# Nanobody substitutions at a nonpolar site on a DUF5615 protein

A protein surface that mixes nonpolar side chains with exposed backbone poses two problems at once: a binder must cover the greasy groups and also supply hydrogen-bond partners for the peptide groups it buries. The site examined here, on a bacterial DUF5615 domain-containing protein, was of this kind, formed mainly by the N-terminus, a short loop and neighboring helices.

Target sequence: MPIKFLADEDFPKPLVTKIRDFGFSVKTIQQKNLQGSSDKTVANLALKEKRIILTFDKDFLKNQTEKLQAVIFNFPKTPTSEIIPLMENFLTALIKVKFKKGKVLKFSKNGLEEI

Starting nanobody (VHH) sequence: EVQLVESGGGVVQPGGSLRLSCAASGFTFSDYHSHWVRQAPGKGPEWVSSILKGGDIKLYADSVKGRFTISRDNSKNTLYLQMNSLRPEDTALYYCARTFEPVFPTSDSVGYFDYSSQGTLVTVSS

In silico complex, binder last:
């Protein structure tokens, strides 16, 4: 199962770049020419392309389908520069997760957790 | 044209060590993620370890963590698996594989390897 991501509109570009540097495919809403699109449009694209959604939006859970896979980054009041060094640990932990359809994870200073 | 060729298998006593090598040719080794998989007699394939193309991210199955070490030398196009504190249950055919994209390291994920080697037999017997 290839590991591919879709970064939503609010996911910081430096984090996308870091994930790509480790060899992962990340597409952004901007690359798909879908700026301003609804959460449903983002979710449908992720399902179509079999991508794990990356988002900082906690409310994303309210619009989820049972088949969607996502990681919610929970870093309140945290500059992106402080999150970048955690990306190796994030990806190492994520790769070990047995992702099933409809699984949503949270990544924070406490690591990667199931919701 | 693509080749992955293992070496270093053999017979060893419990508690012993072996070092497996996997020599790559016919492709740009440094562009690919590398994996070790084993298959014990009468069983399905079991993912053992992975190392991403940059060498920074290394992953191990719980059954081998702390005993096995994966590494790669991109200048020599070679993947390695150092196996220490070997146990009879480590007896298997060990093969290496590549992927262009990272894959979730489960036994079901072996179907996503775009090339796999033939394997080298490791036998751990008392």
């Amino acid at each position: 199962m290839p590991i591919k991501f879709l970064a939503d509109e609010d996911f910081p570009k430096p984090l996308v770049t870091k994930i790509r540097d480790f060899g992962f495919s990340v597409k952004t809403i901007q690359q798909k020419n879908l700026q301003g699109s609804s959460d449903k449009t983002v979710a449908n694209l992720a399902l179509k392309e079999k991508r794990i959604i990356l988002t900082f939006d906690k409310d994303f859970l309210k619009n989820q389908t049972e088949k969607l896979q996502a990681v919610i980054f929970n870093f309140p009041k945290t500059p992106t520069s402080e999150i970048i060094p955690l990306m190796e640990n994030f990806l190492t932990a994520l790769i070990k997760v047995k992702f099933k359809k409809g699984k949503v994870l949270k990544f924070s200073k406490n690591g990667l957790e199931e919701i | 044209e693509v080749q992955l060729v293992e070496s270093g298998g053999g017979v060893v006593q419990p508690g012993g060590s072996l070092r497996l090598s996997c020599a790559a040719s016919g492709f740009t080794f440094s562009d690919y993620h590398s994996h070790w998989v084993r298959q014990a007699p009468g069983k399905g394939p079991e993912w053992v370890s992975s190392i991403l193309k940059g060498g920074d991210i290394k992953l191990y199955a719980d059954s081998v963590k702390g005993r096995f070490t994966i590494s790669r030398d991109n200048s020599k196009n070679t993947l390695y698996l150092q196996m220490n504190s070997l146990r009879p249950e480590d007896t298997a055919l060990y093969y290496c594989a590549r992927t262009f994209e990272p894959v979730f390291p489960t036994s079901d994920s072996v179907g996503y390897f775009d090339y796999s080697s033939q394997g080298t037999l490791v036998t751990v017997s008392s």

All structures were computed, and every statement about binding came from a prediction of interface quality, with nothing measured. Each round applied substitutions to the working design, the best nanobody up to that point. Numbering is sequential along each chain and follows no antibody scheme. Residues belong to the nanobody unless identified as the target's.

## 1. H33S/D56S/F104V/Y112K

In the starting design, H33 lay against target G23, D56 grazed target F22 and E88, and Y112 covered target M1 and P2. F104 formed a backbone hydrogen bond with target M1 and nestled among target M1, I3, I52, I95 and F99.

The variant scored far below the start and had no reliable placement on the target. Removing three rings probably cost nonpolar contact, although their separate roles could not be resolved.

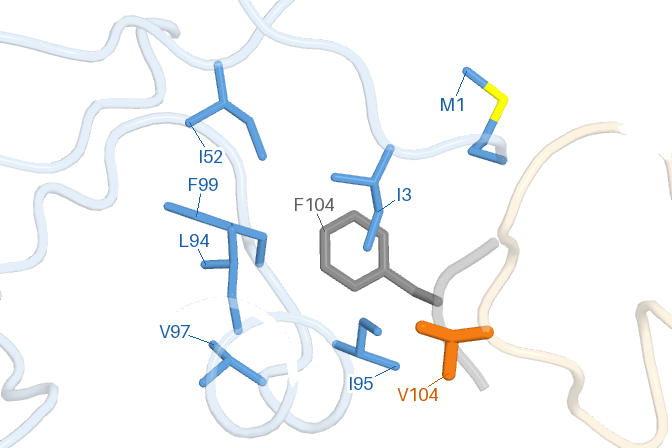
F104V near target M1, I3, I52, I95 and F99, with the old side chain in gray, the new one in orange and target residues in blue. In every panel, a dashed line is a polar contact in that particular model; the description keeps to bonds found in a majority of the models.

## 2. Y112K

This round changed only Y112, the tyrosine over target M1 and P2. The calculation strongly disfavored the substitution. No dependable complex emerged, suggesting that a flexible, charged lysine could not replace a broad ring against these nonpolar residues.

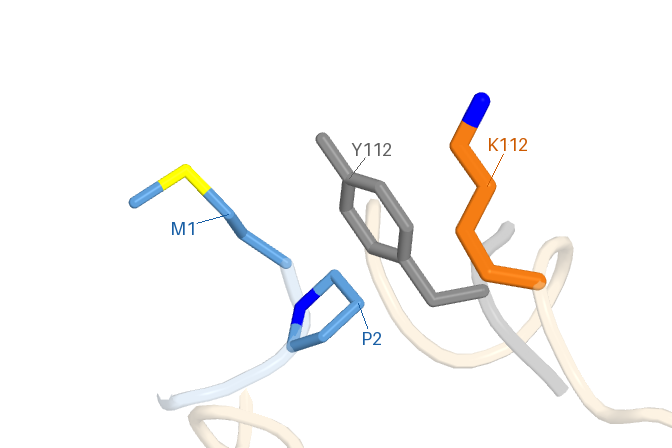
Y112K beside target M1 and P2.

## 3. I57D/E101W/Y112L

I57 rested on target F22, and Y112 on target M1 and P2. E101 touched target P2 and formed a salt bridge with target K4. By the model, the variant was much less likely to bind.

Its position on the target was uncertain. A charge beside target F22, a bulky tryptophan at 101 and the missing ring at 112 were all plausible causes.

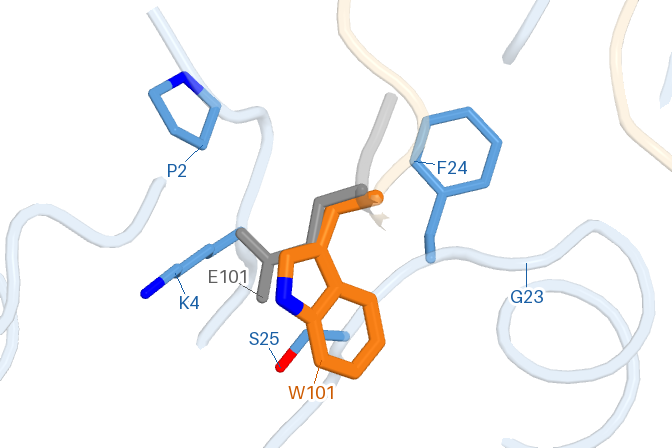
E101W overlaid on the working design's pose, near target P2, K4 and S25.

## 4. L52Q/L59P/F104N/S109N

L52 contacted target F24, L59 met target I95 and K96, F104 occupied the nonpolar cluster around target I3, and S109 brushed target M1. The combination scored far below the working design.

The model could not place it with confidence. Polar amides at 52 and 104 probably suited their greasy surroundings poorly, and proline may have distorted the strand at 59.

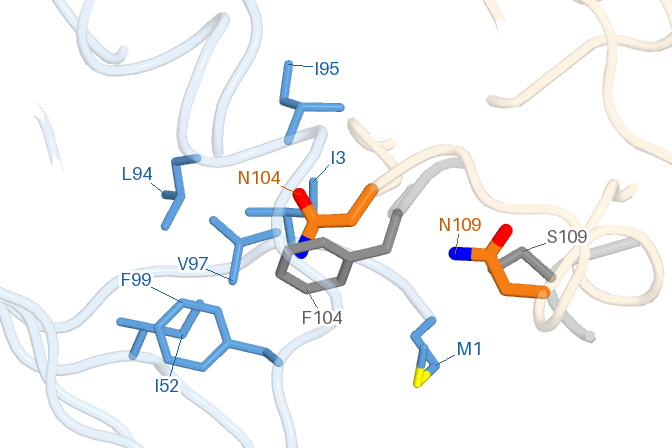
F104N/S109N superimposed on the working design's pose, with target M1, I3, I95 and F99.

## 5. D56K/P102F/F104I

D56 lay at the fringe of target F22 and E88. P102 made a backbone hydrogen bond with target I3 and pressed against target I3, G23 and F24, while F104 bonded to the backbone of target M1. The calculation disfavored this variant, and the start remained the working design.

No trustworthy pose was obtained. Phenylalanine may have been too large for position 102, though the accompanying substitutions could also have contributed.

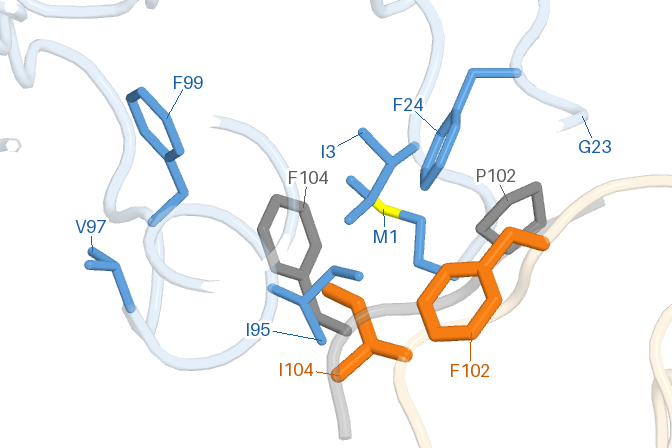
P102F/F104I among target M1, I3, G23, F24 and F99.

## 6. P102A

P102, set against target I3, G23 and F24, was replaced on its own. The variant scored far above the start and became the working design.

A102 kept the backbone hydrogen bond with target I3 and the contact with target F24, and added a backbone bond with target G23. Unlike proline, alanine has a backbone NH to donate, and its small side chain probably let the chains approach closely. Elsewhere, L52 reached target I95, and K53 gained contact with target F22 and a hydrogen bond to the backbone of target D21. Packing was lost between I57 and target F22, and between F104 and target I52.

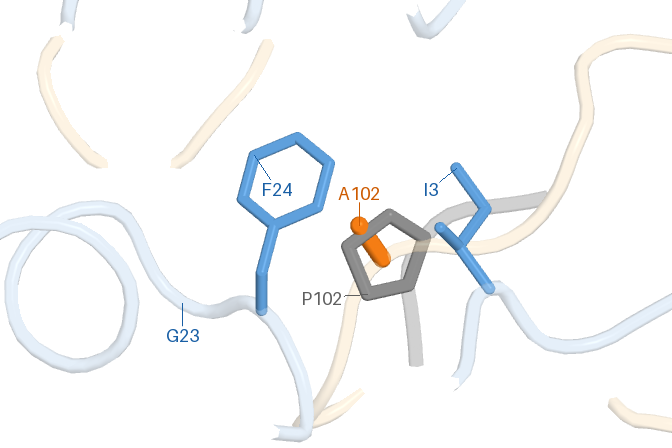
P102A with target I3, G23 and F24.

## 7. D56G/E101D/A102V

In the new working design, D56 sat near the like charge of target E88, E101 lay on target S25, and A102 bonded to target I3 and G23. The calculation heavily disfavored these substitutions.

D101 formed a salt bridge with target K4, and V102 added packing against target I3 and I95. However, the bonds from 102 to target G23 and from K53 to target D21 disappeared. The branched valine may have held the loop away from the target backbone.

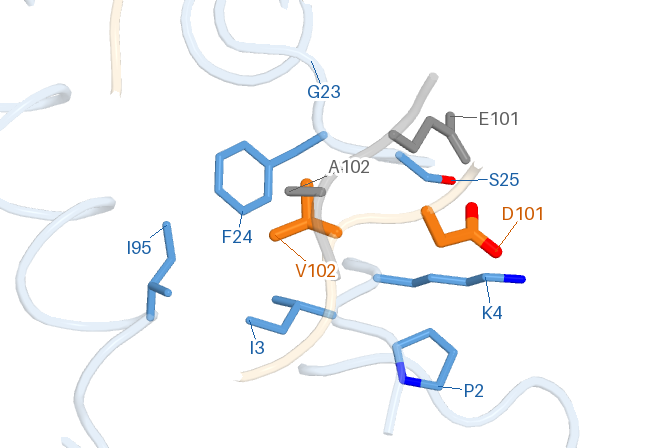
E101D/A102V near target I3, K4, G23, F24 and I95.

## 8. V103Q

V103 rested against target M1 and P2. With glutamine there, the nanobody was less likely to bind, by the model.

Q103 kept both contacts and added a hydrogen bond to the backbone of target M1. F104 regained target I52 but no longer packed against target M1, while L52 lost target I95 and K53 lost target F22. In this background, the new bond apparently did not repay the disturbed packing.

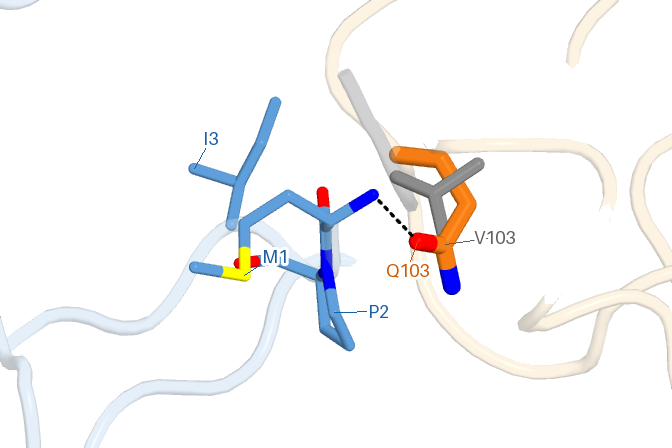
V103Q alongside target M1, P2 and I3.

## 9. H33Y/K53S/V103I/P105V

H33 and K53 were hydrogen-bonded to the backbone of target G23 and D21, respectively. V103 touched target M1 and P2, and P105 touched target I95. The variant scored far below the working design.

No bound arrangement was reliably predicted. The substitutions may have broken both hydrogen bonds, and losing proline may have loosened the long binding loop.

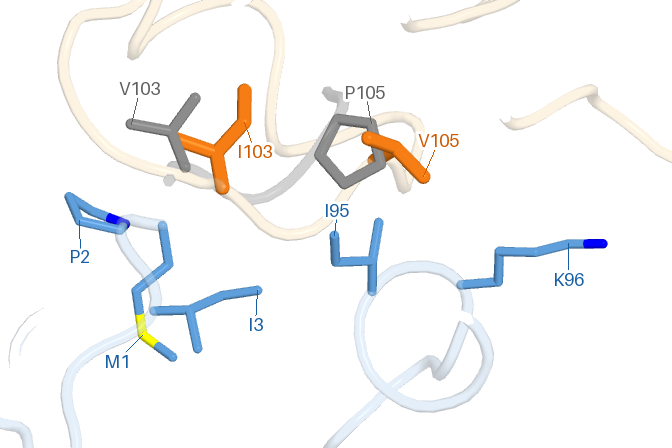
V103I/P105V with target M1, P2, I95 and K96.

## 10. D56Y/A102V/V103L/Y112W

D56 faced target E88, A102 paired with the backbone of target I3 and G23, and both V103 and Y112 covered target M1 and P2. Predicted binding became much less likely.

Y56 reached target F22 and W112 kept the tyrosine's contacts, but L103 lost target M1. As in round 7, V102 lacked the bond to target G23 and K53 lost its bond to target D21, again consistent with crowding at 102.

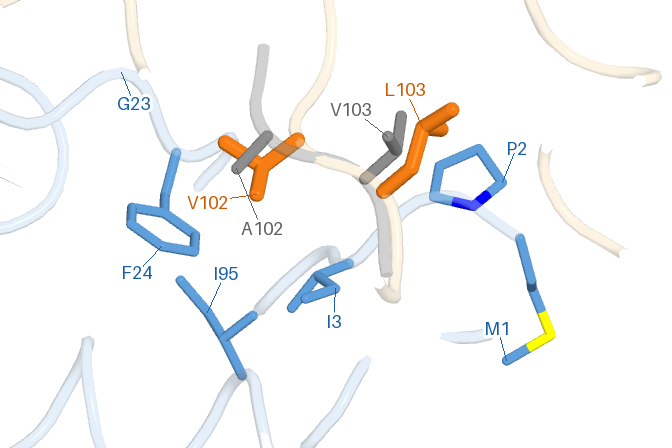
A102V/V103L near target M1, P2, I3, G23 and F24.

## 11. D56E/F100L/D108N/S109D

D56 was close to target E88, while F100 and D108 made only glancing contact with target G23 and M1, respectively. S109 was hydrogen-bonded to the backbone of target M1. This set was strongly disfavored by the calculation.

E56 touched target F22 but remained near the negative charge of target E88. D109 lost the serine's hydrogen bond, plausibly because a carboxylate cannot donate one, and K53 parted from target D21 and F22. These losses may have outweighed the added packing of I57 on target F22 and F104 on target I95.

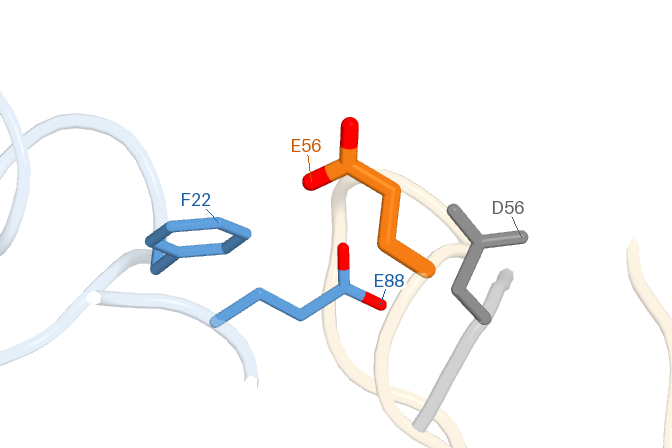
D56E beside target F22 and E88.

## 12. F104L/D108Q/Y112Q

All three positions bordered target M1: D108 only lightly, F104 while also touching target I3 and F99, and Y112 while also touching target P2. The variant scored far below the working design and could not be placed reliably. Loss of both aromatic rings around the target's N-terminus was the likeliest explanation.

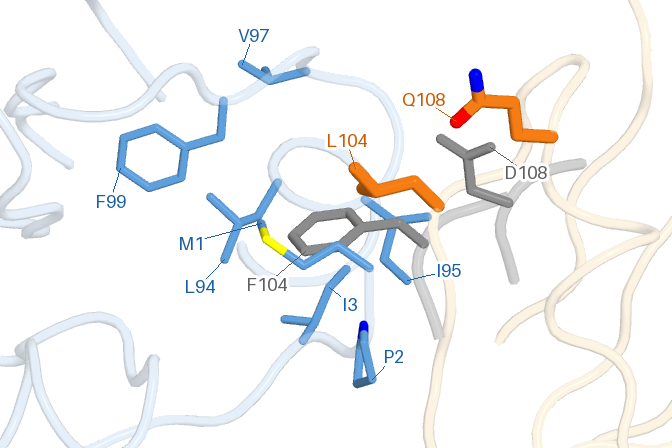
F104L/D108Q with target M1, P2, I3 and F99.

## 13. L52I/I57F/P105T

L52 spanned target F24 and I95, I57 skimmed target E88 and T92, and P105 leaned on target I95. The model rated the variant much less likely to bind.

Its contacts could not be assigned with confidence. All three residues had faced the same target helix, so altered branching, bulk and polarity may have spoiled the fit there.

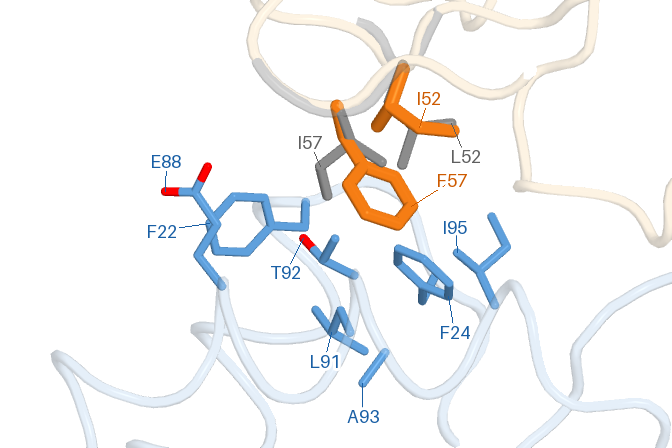
L52I/I57F laid onto the working design's pose, near target F22, F24, E88, T92 and I95.

## 14. H33Q/E101T/Y112L

H33 bonded to the backbone of target G23, E101 contacted target S25, and Y112 lay over target M1 and P2. The calculation disfavored the variant by a wide margin and gave no dependable pose. This matched the other rounds lacking a ring at 112, although Y112L was not tested alone.

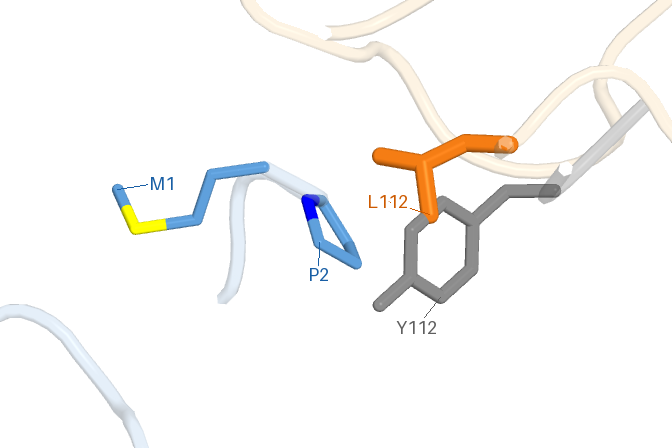
Y112L next to target M1 and P2.

## 15. D31S/K58I/D108E

Neither D31 nor K58 had a persistent contact with the target, and D108 only grazed target M1. The variant scored above the working design, and all three substitutions were carried forward.

S31 and I58 still made no lasting contact, E108 remained marginal, and L52 lost its contact with target I95. The contacts did not explain the gain.

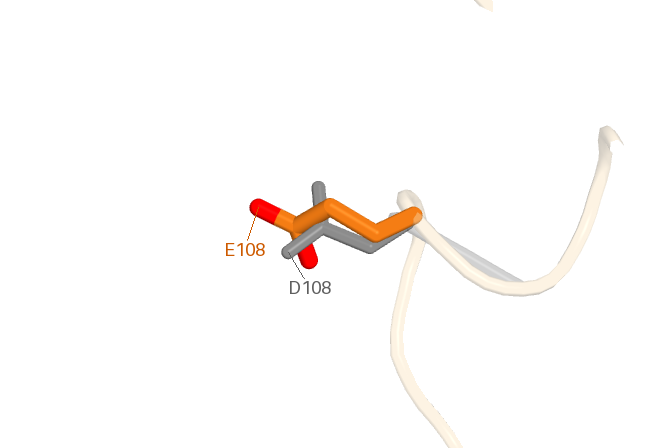
D108E, with no target residue near enough to be drawn.

## 16. D56R/E101V/A102K/Y112V

D56 now touched target E88, E101 rested on target S25, A102 bonded to target I3 and G23, and Y112 covered target M1 and P2. Binding was far less likely by the model.

No reliable complex was predicted. Arginine could in principle complement target E88, but a long, charged lysine at the close-fitting position 102 and the lost ring at 112 probably outweighed any benefit.

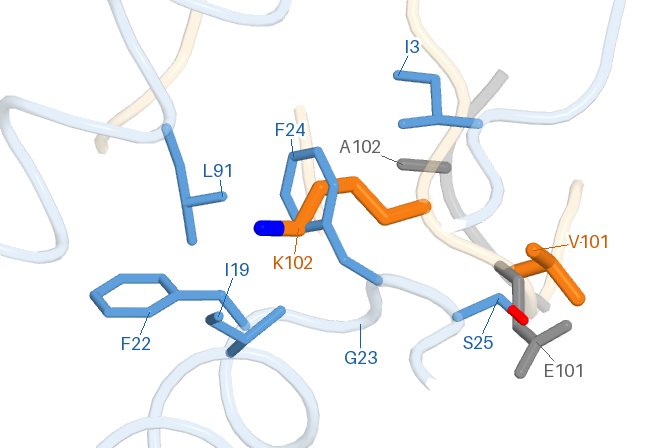
E101V/A102K overlaid on the working design's pose, with target I3, F22, G23, F24 and S25.

## 17. S31D/E101D/A102V

S31 had no lasting target contact, E101 touched target S25, and A102 retained its backbone pairing with target I3 and G23. The variant scored far below the working design.

D101 again formed a salt bridge with target K4, and V102 reached target I95 but lacked the bond to target G23. That bond was absent from every V102 variant, implicating valine, although it was never introduced alone.

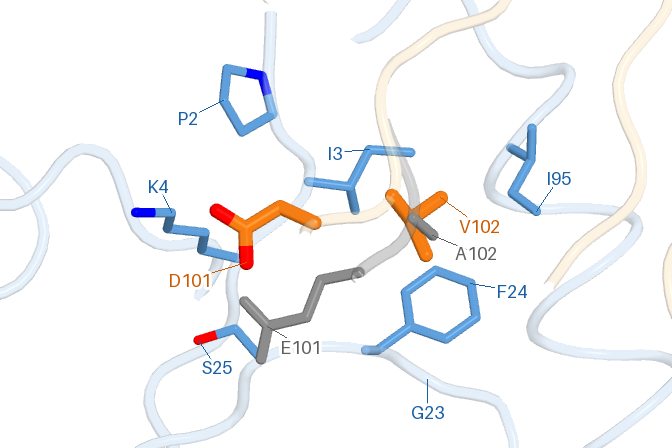
E101D/A102V among target I3, K4, G23, F24, S25 and I95.

## 18. D56N/L59V/V103Q/F104Y

D56 lay against the like-charged target E88, and L59 against target I95 and K96. V103 and F104 both touched target M1 and P2, with F104 extending to target I3 and F99. The calculation favored this variant, which became the working design.

N56 formed a hydrogen bond with target E88, plausibly turning a repulsion into an attraction, and V59 kept the leucine's contacts. Q103 added a bond to the backbone of target M1, while Y104 kept its own backbone bond to that residue but lost target F99. L52 and I57 both gained contact with target I95. Because V103Q alone had been disfavored in round 8, presumably either its effect depended on its neighbors or the other substitutions compensated for it.

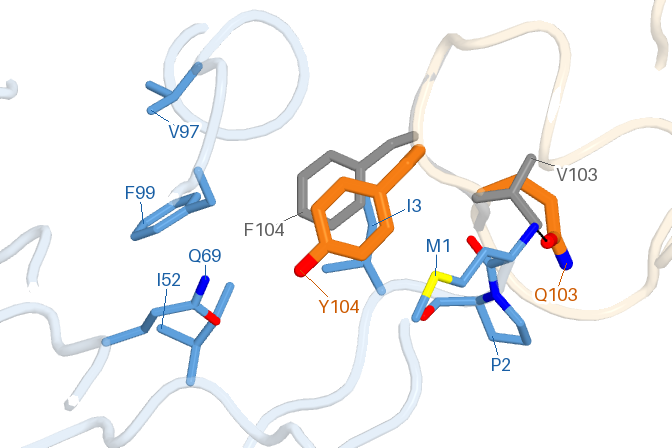
V103Q/F104Y near target M1, P2, I3, I52 and F99.

## What the predictions favored

The round 18 variant was the best overall and scored far above the start, with a confidently predicted interface. It carried D31S/D56N/K58I/L59V/P102A/V103Q/F104Y/D108E.

Final nanobody sequence: EVQLVESGGGVVQPGGSLRLSCAASGFTFSSYHSHWVRQAPGKGPEWVSSILKGGNIIVYADSVKGRFTISRDNSKNTLYLQMNSLRPEDTALYYCARTFEAQYPTSESVGYFDYSSQGTLVTVSS

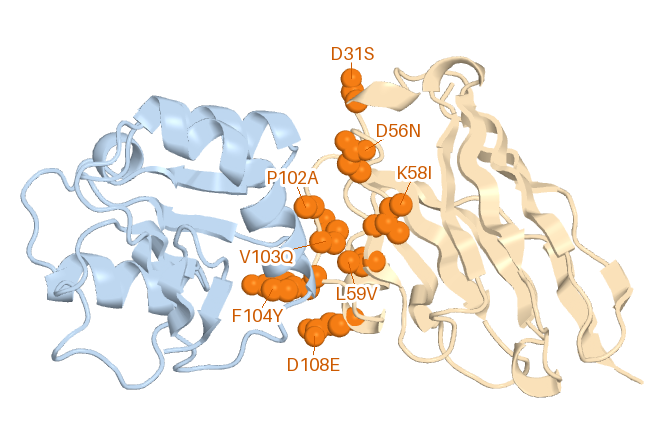
The final complex, with the target in pale blue, the nanobody in pale orange and side chains that differ from the start as orange spheres.

The predictions favored a binder that lay close along the target's exposed backbone. The clearest preference was for a small residue at 102, where alanine paired with both target I3 and G23. Around it, hydrogen-bond donors met further backbone groups: H33 at target G23, K53 at target D21, and Q103 and S109 at target M1.

The favored designs also kept aromatic rings at 104 and 112 around the target's N-terminal residues, with the more direct evidence for 112. Nonpolar side chains at 52, 57, 59 and 105 surrounded target I95, and a neutral polar residue at 56 suited target E88, although these preferences rested on combined substitutions.

The calculations argued against proline, branching or bulk at 102, nonaromatic residues at 104 or 112, and polar groups in the nonpolar patch. They did not reward an added salt bridge or hydrogen bond when it came at the expense of backbone pairing or neighboring packing.